# Mutating a minibinder against a SUKH-4 immunity protein

The target was the SUKH-4 immunity protein of a *Sphingobacterium* toxin-antitoxin system.

Target sequence: MEAAEFVEKLRSIEIDASLLKKQGVSDEFIEDIKRAYIILPKALSIESQYAIVELVENYDCSHLEIGMVTLAAKTEESGNFIYFGKANEHDLAIDIITDAVVLLESGFDDLLFNCAQNDRYFLSAIFNAALFLEKRAVEVDLYENVELNIQMAEEFGDMAGGKSYYDFYRMMLGV

Starting binder sequence: MDKEEWVRLRWRGREYRVFIRVTDDGLTAFPADPDVTEALISDPEFMDALEFNVFRNYGLFKPRFR

This is the structural model for those sequences.
């Protein structure tokens, strides 16, 4: 998934405000959720072989949250990695030797998870995770269906390149 | 059975890092980060937002829906 396509797909995510209000979510918090998926271009535009680098450098992703995944205000290159975001407290990076997306322990560069075979597969996987997470937020039975959540994590892992990536998406879904 | 985790919450234009414990009895927040005070974790609006955020973004806790 290319950077511009990812931005457009995020805009297509529908937030059911009336259902969230019935669950006791404040109007202010609902508006924050909606705004987080509206990604505006920056003034400068660069080209990169990596769609994630174009996404972070060309678009304001500072408010985007896909579960525990967040994106940085800018990419940072250090060693063999391009750091582009976080999953919770740990660093998301592109390994420039393999083109894979990895999660590294903050402060130590130790591999915690393989996240995707490449950056474009990662964007496809986390977009589909965002769709499911928003559905799960309003359909209470989905959260309790452990088998479905494992199946969804494995589908996202397959989008990311196969079985090597399942554990990251299981962590994202809490299974 | 108990899960302890650091979670993010954006609330009223500020970002907080909150240490939580999830048990069968519910979610408890702790004033472990200097920006998360006793007064803040005693605020029912903050705690409602935190509980929903933990559910929505982390899948660690299902709040009772009202």
């Amino acid at each position: 998934m290319e950077a511009a396509e990812f931005v457009e797909k995020l805009r297509s995510i529908e937030i059911d405000a009336s259902l969230l209000k019935k669950q006791g979510v404040s109007d202010e918090f609902i508006e924050d959720i909606k705004r987080a998926y509206i990604i505006l271009p920056k003034a400068l535009s660069i080209e990169s072989q990596y769609a994630i680098v174009e996404l972070v450098e060309n678009y304001d992703c500072s408010h985007l949250e896909i579960g525990m995944v967040t994106l940085a205000a800018k990419t940072e290159e250090s060693g063999n990695f391009i750091y582009f975001g976080k999953a919770n407290e740990h660093d998301l990076a592109i390994d420039i030797i393999t083109d894979a997306v990895v999660l590294l322990e903050s402060g130590f560069d130790d591999l915690l998870f393989n996240c995707a075979q490449n950056d474009r597969y990662f964007l496809s996987a986390i977009f589909n995770a965002a769709l499911f997470l928003e559905k799960r937020a309003v359909e209470v039975d989905l959260y309790e269906n452990v088998e479905l959540n494992i199946q969804m994590a494995e589908e996202f892992g397959d989008m990311a390149g196969g079985k090597s990536y399942y554990d990251f998406y299981r962590m994202m879904l809490g299974v | 059975m108990d899960k302890e985790e650091w979670v993010r919450l954006r609330w009223r234009g500020r970002e907080y890092r909150v240490f939580i414990r999830v048990t069968d009895d519910g979610l408890t927040a702790f004033p472990a980060d200097p920006d998360v005070t006793e007064a803040l974790i005693s605020d029912p609006e903050f705690m409602d937002a935190l509980e929903f955020n933990v559910f929505r973004n982390y899948g660690l806790f299902k709040p009772r829906f009202r």

All structures and binding outcomes here came from computed predictions of the interface, not from measurements.

## Mutant 1

The binder received histidine in place of Arg8, tryptophan in place of Arg10 and lysine in place of Arg12. Predicted affinity decreased. On the first strand, His8 traded packing against target Thr70 for a hydrogen bond to target Glu65, and Trp10 settled against target His63. In the adjoining loop, Lys12 still touched target Glu28 but lacked arginine's salt bridge, a possible cost. The starting design remained the parent sequence.

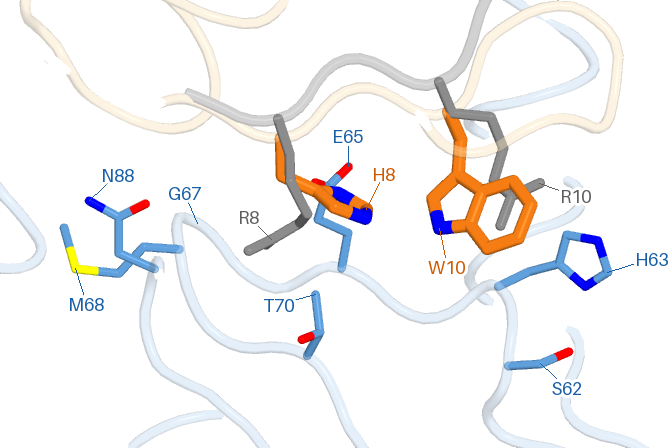
Tryptophan in place of Arg10 and histidine in place of Arg8 near target His63, Glu65 and Thr70, with old side chains gray, new ones orange and target residues blue. The close-ups each come from a single predicted structure, whose polar contacts are dashed; the text goes by what most predictions agree on, which may be fewer bonds.

## Mutant 2

Lysine in place of Arg12, glutamine in place of Asn57 and glycine in place of Phe61 increased predicted affinity. On the binder's second helix, Asn57 had hydrogen-bonded to target Glu65 and, backbone to backbone, to Met68. Gln57, one methylene longer, bonded to the backbone of target Glu65 and Gly67, suggesting a better reach to that loop. Lys12 again lacked the salt bridge, and binder position 61 only grazed target Tyr143 with either residue. All three mutations entered the parent sequence.

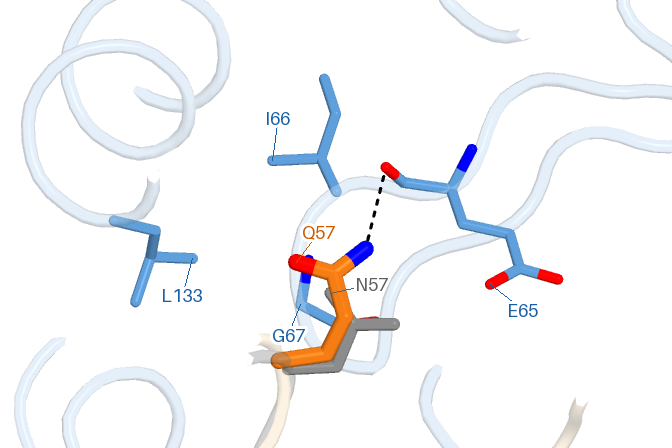
Glutamine in place of Asn57 beside target Glu65, Ile66 and Gly67.

## Mutant 3

With tryptophan in place of Asn53, alanine in place of Arg56 and isoleucine in place of Phe65, predicted affinity decreased sharply. No reliable complex emerged, leaving only the old contacts as clues. Binder Arg56 had laid its aliphatic stem against target Ile33 and Ala137 while pairing its charge with Glu134, both probably beyond alanine. Binder Asn53 had touched target Phe29, and binder Phe65 had covered target Ala137 through Val140 and Tyr143.

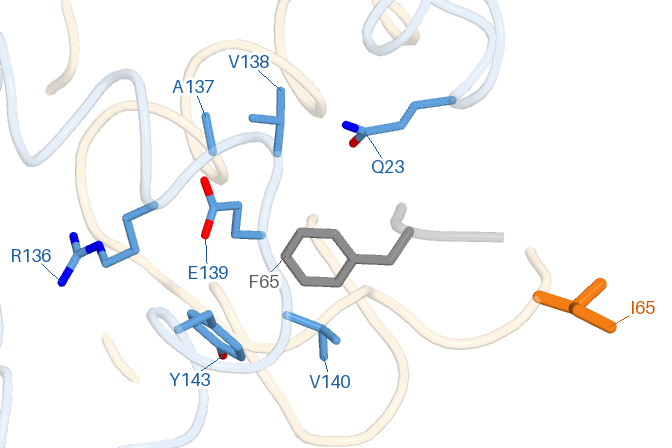
Isoleucine in place of Phe65, overlaid on the parent's pose near target Ala137, Val140 and Tyr143.

## Mutant 4

Leucine in place of Ala49 and aspartate in place of Arg56 brought a large decrease in predicted affinity. The binder could not be placed with confidence. Aspartate put a negative charge where arginine had paired with target Glu134, plausibly causing repulsion. Leucine may also have crowded target Phe29, against which the small Ala49 had fitted.

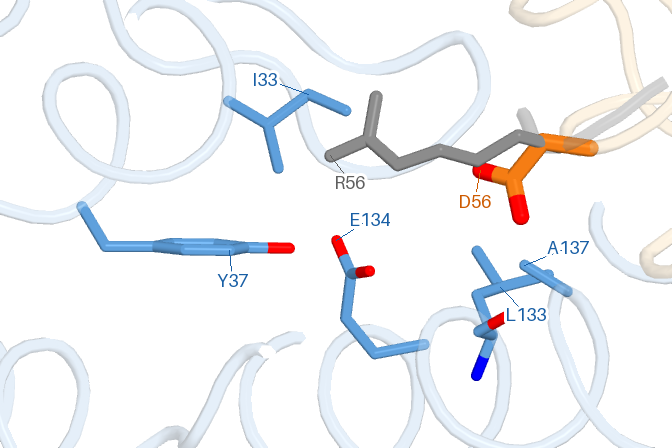
Aspartate in place of Arg56, overlaid on the parent's pose near target Ile33, Glu134 and Ala137.

## Mutant 5

This mutant carried serine in place of Leu9 and valine in place of Phe65, and its predicted affinity decreased. Binder Leu9 had rested on target Phe29, and Phe65 on the target patch around Val140. Neither smaller replacement held a stable contact. New interactions with target Glu65, Asn88 and Glu89 apparently did not repay the lost hydrophobic packing.

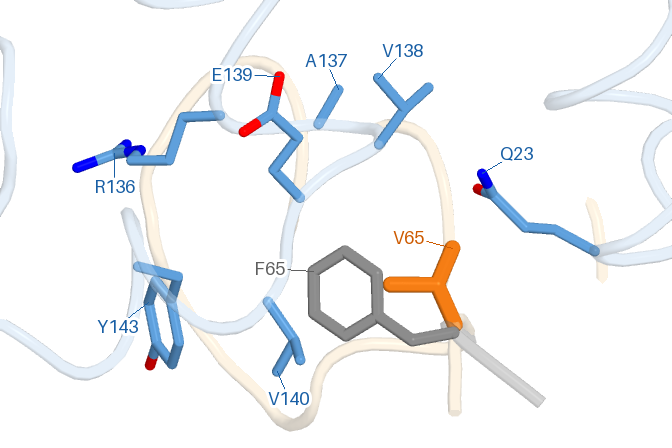
Valine in place of Phe65 near target Ala137, Val140 and Tyr143.

## Mutant 6

Tryptophan in place of Arg10, asparagine in place of Gln57 and tyrosine in place of Gly61 greatly decreased predicted affinity. Trp10 stayed against target His63 without arginine's hydrogen bond. Asn57 bonded to target Glu65 but lost glutamine's bonds to the target backbone, while Tyr61 hardly engaged target Tyr143. The result fitted a preference for glutamine at binder position 57, without isolating it.

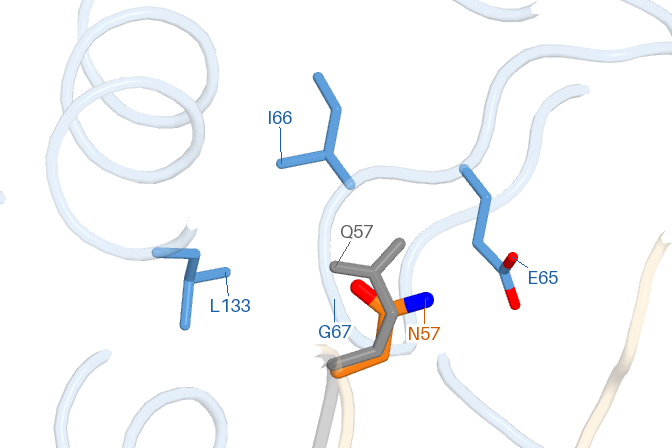
Asparagine in place of Gln57 beside target Glu65, Ile66 and Gly67.

## Mutant 7

The mutations were phenylalanine in place of Trp6, isoleucine in place of Met47 and glutamine in place of Asn53. Predicted affinity decreased. Phe6 kept the contact with target Glu89 and added a backbone hydrogen bond to target Asn88, and binder position 47 stayed out of steady contact. Gln53 gave up packing against target Phe29 for a hydrogen bond to target Glu65, perhaps a poor exchange.

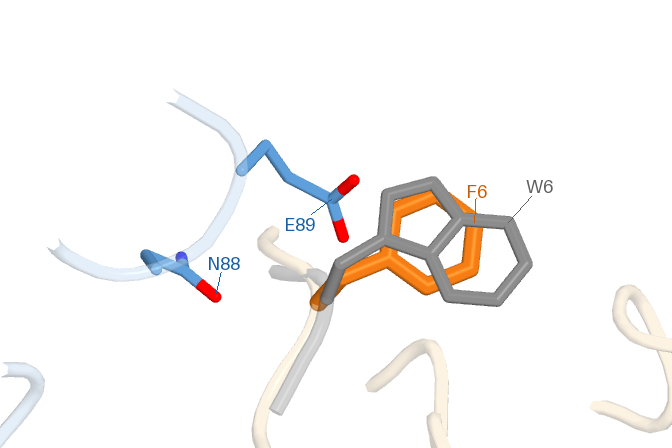
Phenylalanine in place of Trp6 beside target Asn88 and Glu89.

## Mutant 8

Histidine in place of Arg8 and valine in place of Ile41 produced an increase in predicted affinity. In this parent Arg8 had only skimmed the target, whereas the compact His8 ring lay against target Glu65 and Thr70 and hydrogen-bonded to Glu65. Hydrogen bonds also appeared from binder Glu5 and Gly13 to target Asn88 and Asp32, respectively. Binder position 41 had no lasting contact either way, making histidine the likelier contributor, although it had not rescued mutant 1. Both mutations joined the parent sequence.

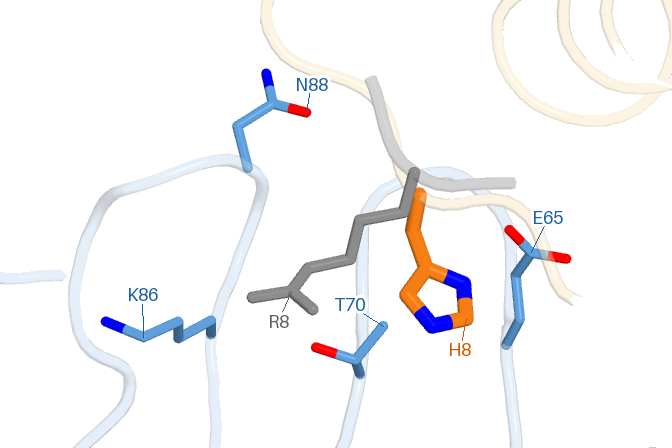
Histidine in place of Arg8 near target Glu65 and Thr70.

## Mutant 9

With aspartate in place of Arg17, isoleucine in place of Arg56 and leucine in place of Tyr58, predicted affinity decreased steeply. The binding mode became uncertain. Isoleucine offered hydrophobic bulk but no charge for target Glu134, and leucine may not have reproduced Tyr58's aromatic packing against target Met68. Binder Arg17 had been peripheral.

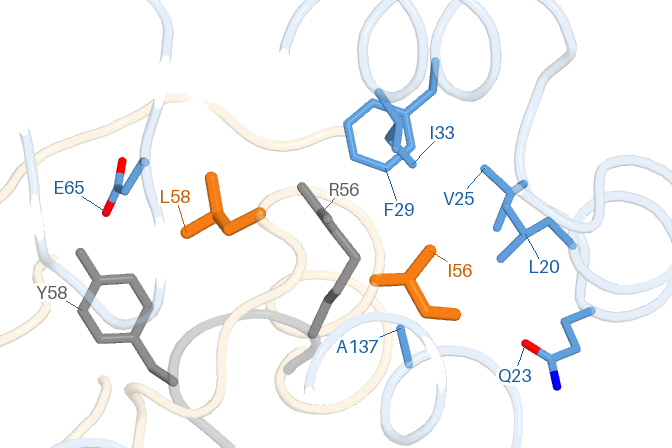
Isoleucine in place of Arg56 and leucine in place of Tyr58, with target Phe29, Ile33, Glu65 and Ala137.

## Mutant 10

Tryptophan in place of Arg10 was paired with tyrosine in place of Trp11. Predicted affinity decreased markedly, and no dependable pose was found. Binder Arg10 had leaned on target His63, while Trp11 had merely brushed target Phe29 and Asp32. These modest contacts did not explain so large a loss.

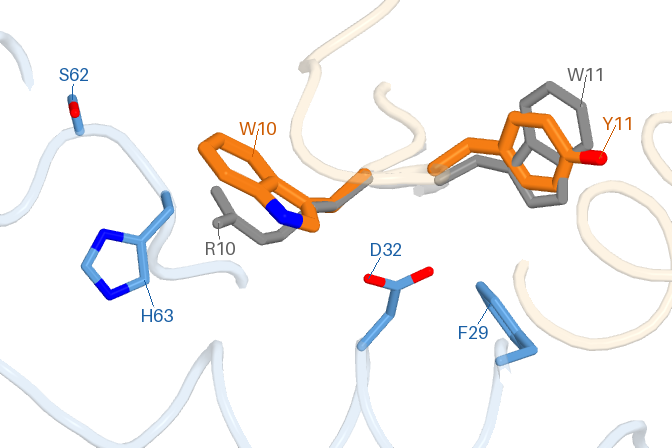
Tryptophan in place of Arg10 and tyrosine in place of Trp11, overlaid on the parent's pose near target Phe29, Asp32 and His63.

## Mutant 11

Tyrosine in place of His8, arginine in place of Tyr58 and asparagine in place of Gly59 strongly decreased predicted affinity. The modelled complex was unreliable. Possible causes included disturbing His8's hydrogen bond to target Glu65 and bringing a charge to the nonpolar target Met68. Binder Gly59 had made little contact, though glycine's backbone freedom may have suited the end of the helix.

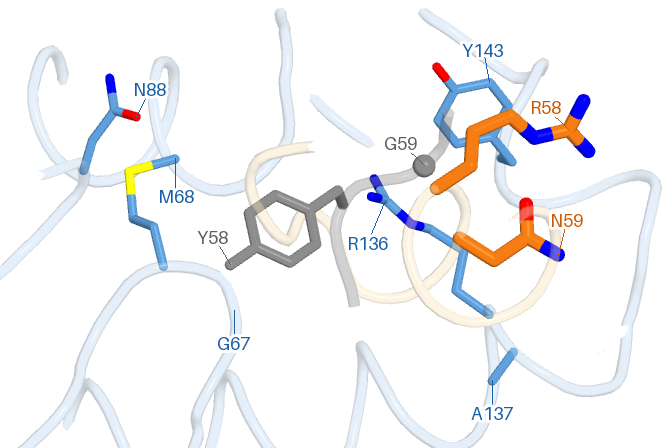
Asparagine in place of Gly59 and arginine in place of Tyr58, with target Met68, Arg136 and Tyr143.

## Mutant 12

The binder took isoleucine in place of Asn53, isoleucine in place of Arg56 and leucine in place of Phe65. A large decrease in predicted affinity followed, with no trustworthy pose. Aliphatic side chains could supply neither Asn53's hydrogen bond to target Glu65 nor Arg56's salt bridge to target Glu134. Leucine also lacked the broad ring that had covered target Val140 and its neighbours.

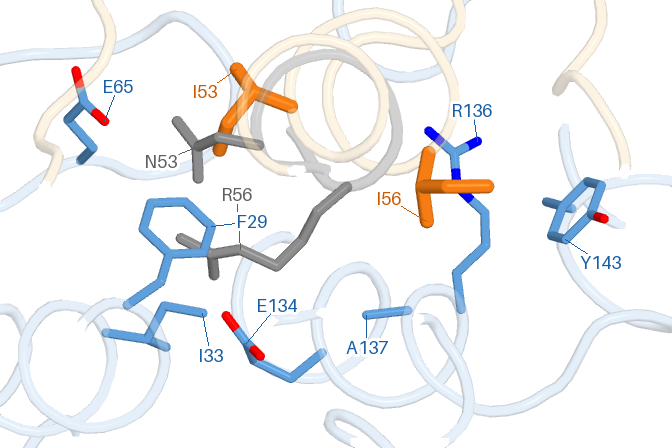
Isoleucine in place of both Arg56 and Asn53, with target Phe29, Glu65 and Glu134.

## Mutant 13

Valine in place of Phe52, tyrosine in place of Arg56 and tyrosine in place of Gly59 decreased predicted affinity by a wide margin. The binder's position was unresolved. Phe52 had spanned the target's hydrophobic Leu20, Val25 and Phe29, probably too wide a patch for valine. The mutations also removed the charged partner of target Glu134 and added bulk to the binder's loop.

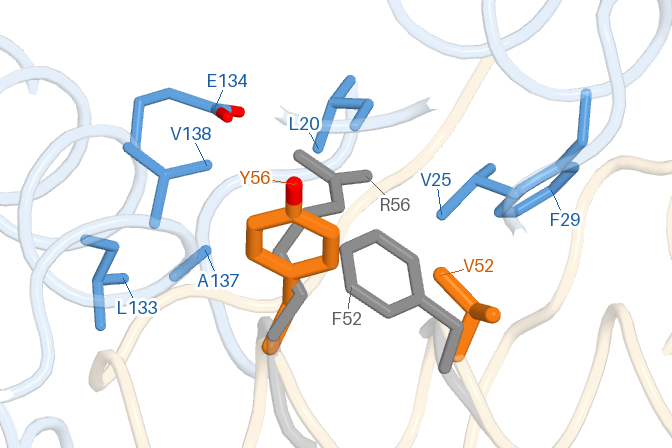
Tyrosine in place of Arg56 and valine in place of Phe52, overlaid on the parent's pose near target Leu20, Val25, Phe29 and Glu134.

## Mutant 14

With methionine in place of Glu5, tryptophan in place of Arg10 and histidine in place of Arg21, predicted affinity increased. Met5 lost the hydrogen bond to target Asn88, Trp10 kept the contact with target His63, and binder position 21 still had no stable partner. The gains lay elsewhere: binder Trp11 met target Phe29, Lys12 formed a salt bridge with target Glu28, and Phe52 reached target Ile33. Trp10 had appeared in three less successful mutants, so any benefit from it probably depended on context. All three mutations were carried into the parent sequence.

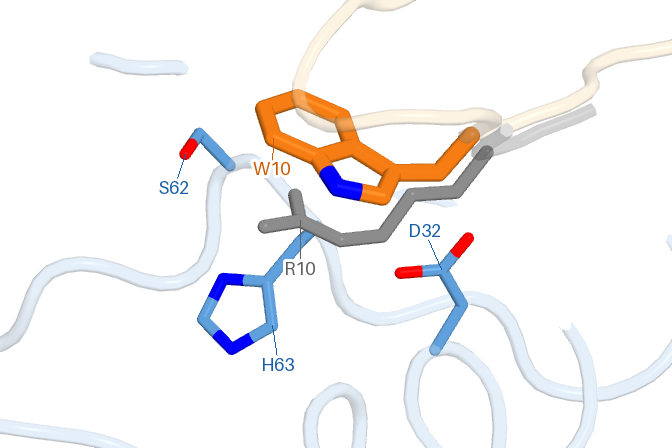
Tryptophan in place of Arg10 near target Asp32, Ser62 and His63.

## Mutant 15

Arginine in place of Lys12, glutamate in place of Ala49 and methionine in place of Tyr58 sharply decreased predicted affinity. No convincing arrangement emerged. Glutamate brought size and charge to a site facing target Phe29, and methionine removed the ring beside target Met68. Either seemed a likelier cause than Arg12, which had paired with target Glu28 in the starting design.

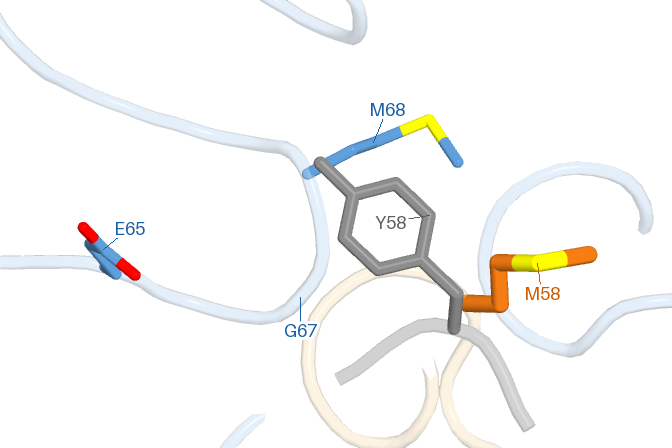
Methionine in place of Tyr58 near target Glu65, Gly67 and Met68.

## The resulting design

Mutant 14 was the best overall, with predicted affinity far above the start. It had accumulated Met5, His8, Trp10, Lys12, His21, Val41, Gln57 and Gly61, and its interface was modelled with confidence.

Final binder sequence: MDKEMWVHLWWKGREYRVFIHVTDDGLTAFPADPDVTEALVSDPEFMDALEFNVFRQYGLGKPRFR

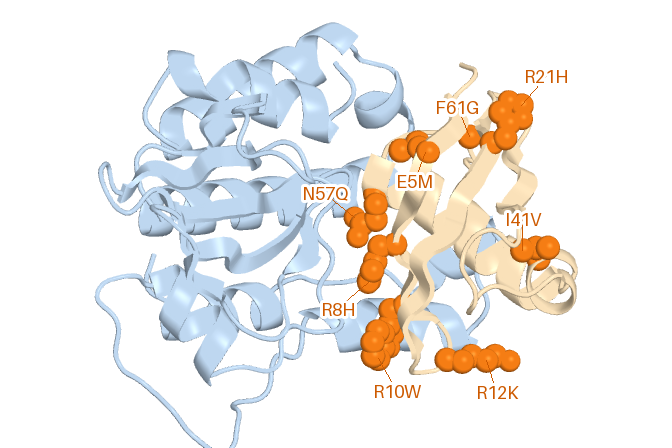
The final complex, with the target pale blue, the binder pale orange and side chains that differ from the start as orange spheres.

## What this target wants from a binder

The predictions favored hydrophobic cover for the target's Phe29 patch, supplied by binder Leu9, Trp11, a small Ala49 and an aromatic Phe52. Along the second helix they favored Asn53 between target Phe29 and Glu65, a long, positive Arg56 for target Glu134, Gln57 for the target backbone at Glu65 and Gly67, and an aromatic Tyr58 against target Met68. Binder Phe55 and Phe65 provided rings for the surface around target Tyr143, while His8 and Lys12 served the target's acidic Glu65 and Glu28.

The predictions disfavored every mutant that replaced binder Asn53, Arg56, Tyr58 or Phe65, enlarged Ala49, or shrank Leu9 or Phe52. Because mutations always came in groups, each preference remained an inference, with the most repeated support for keeping Arg56.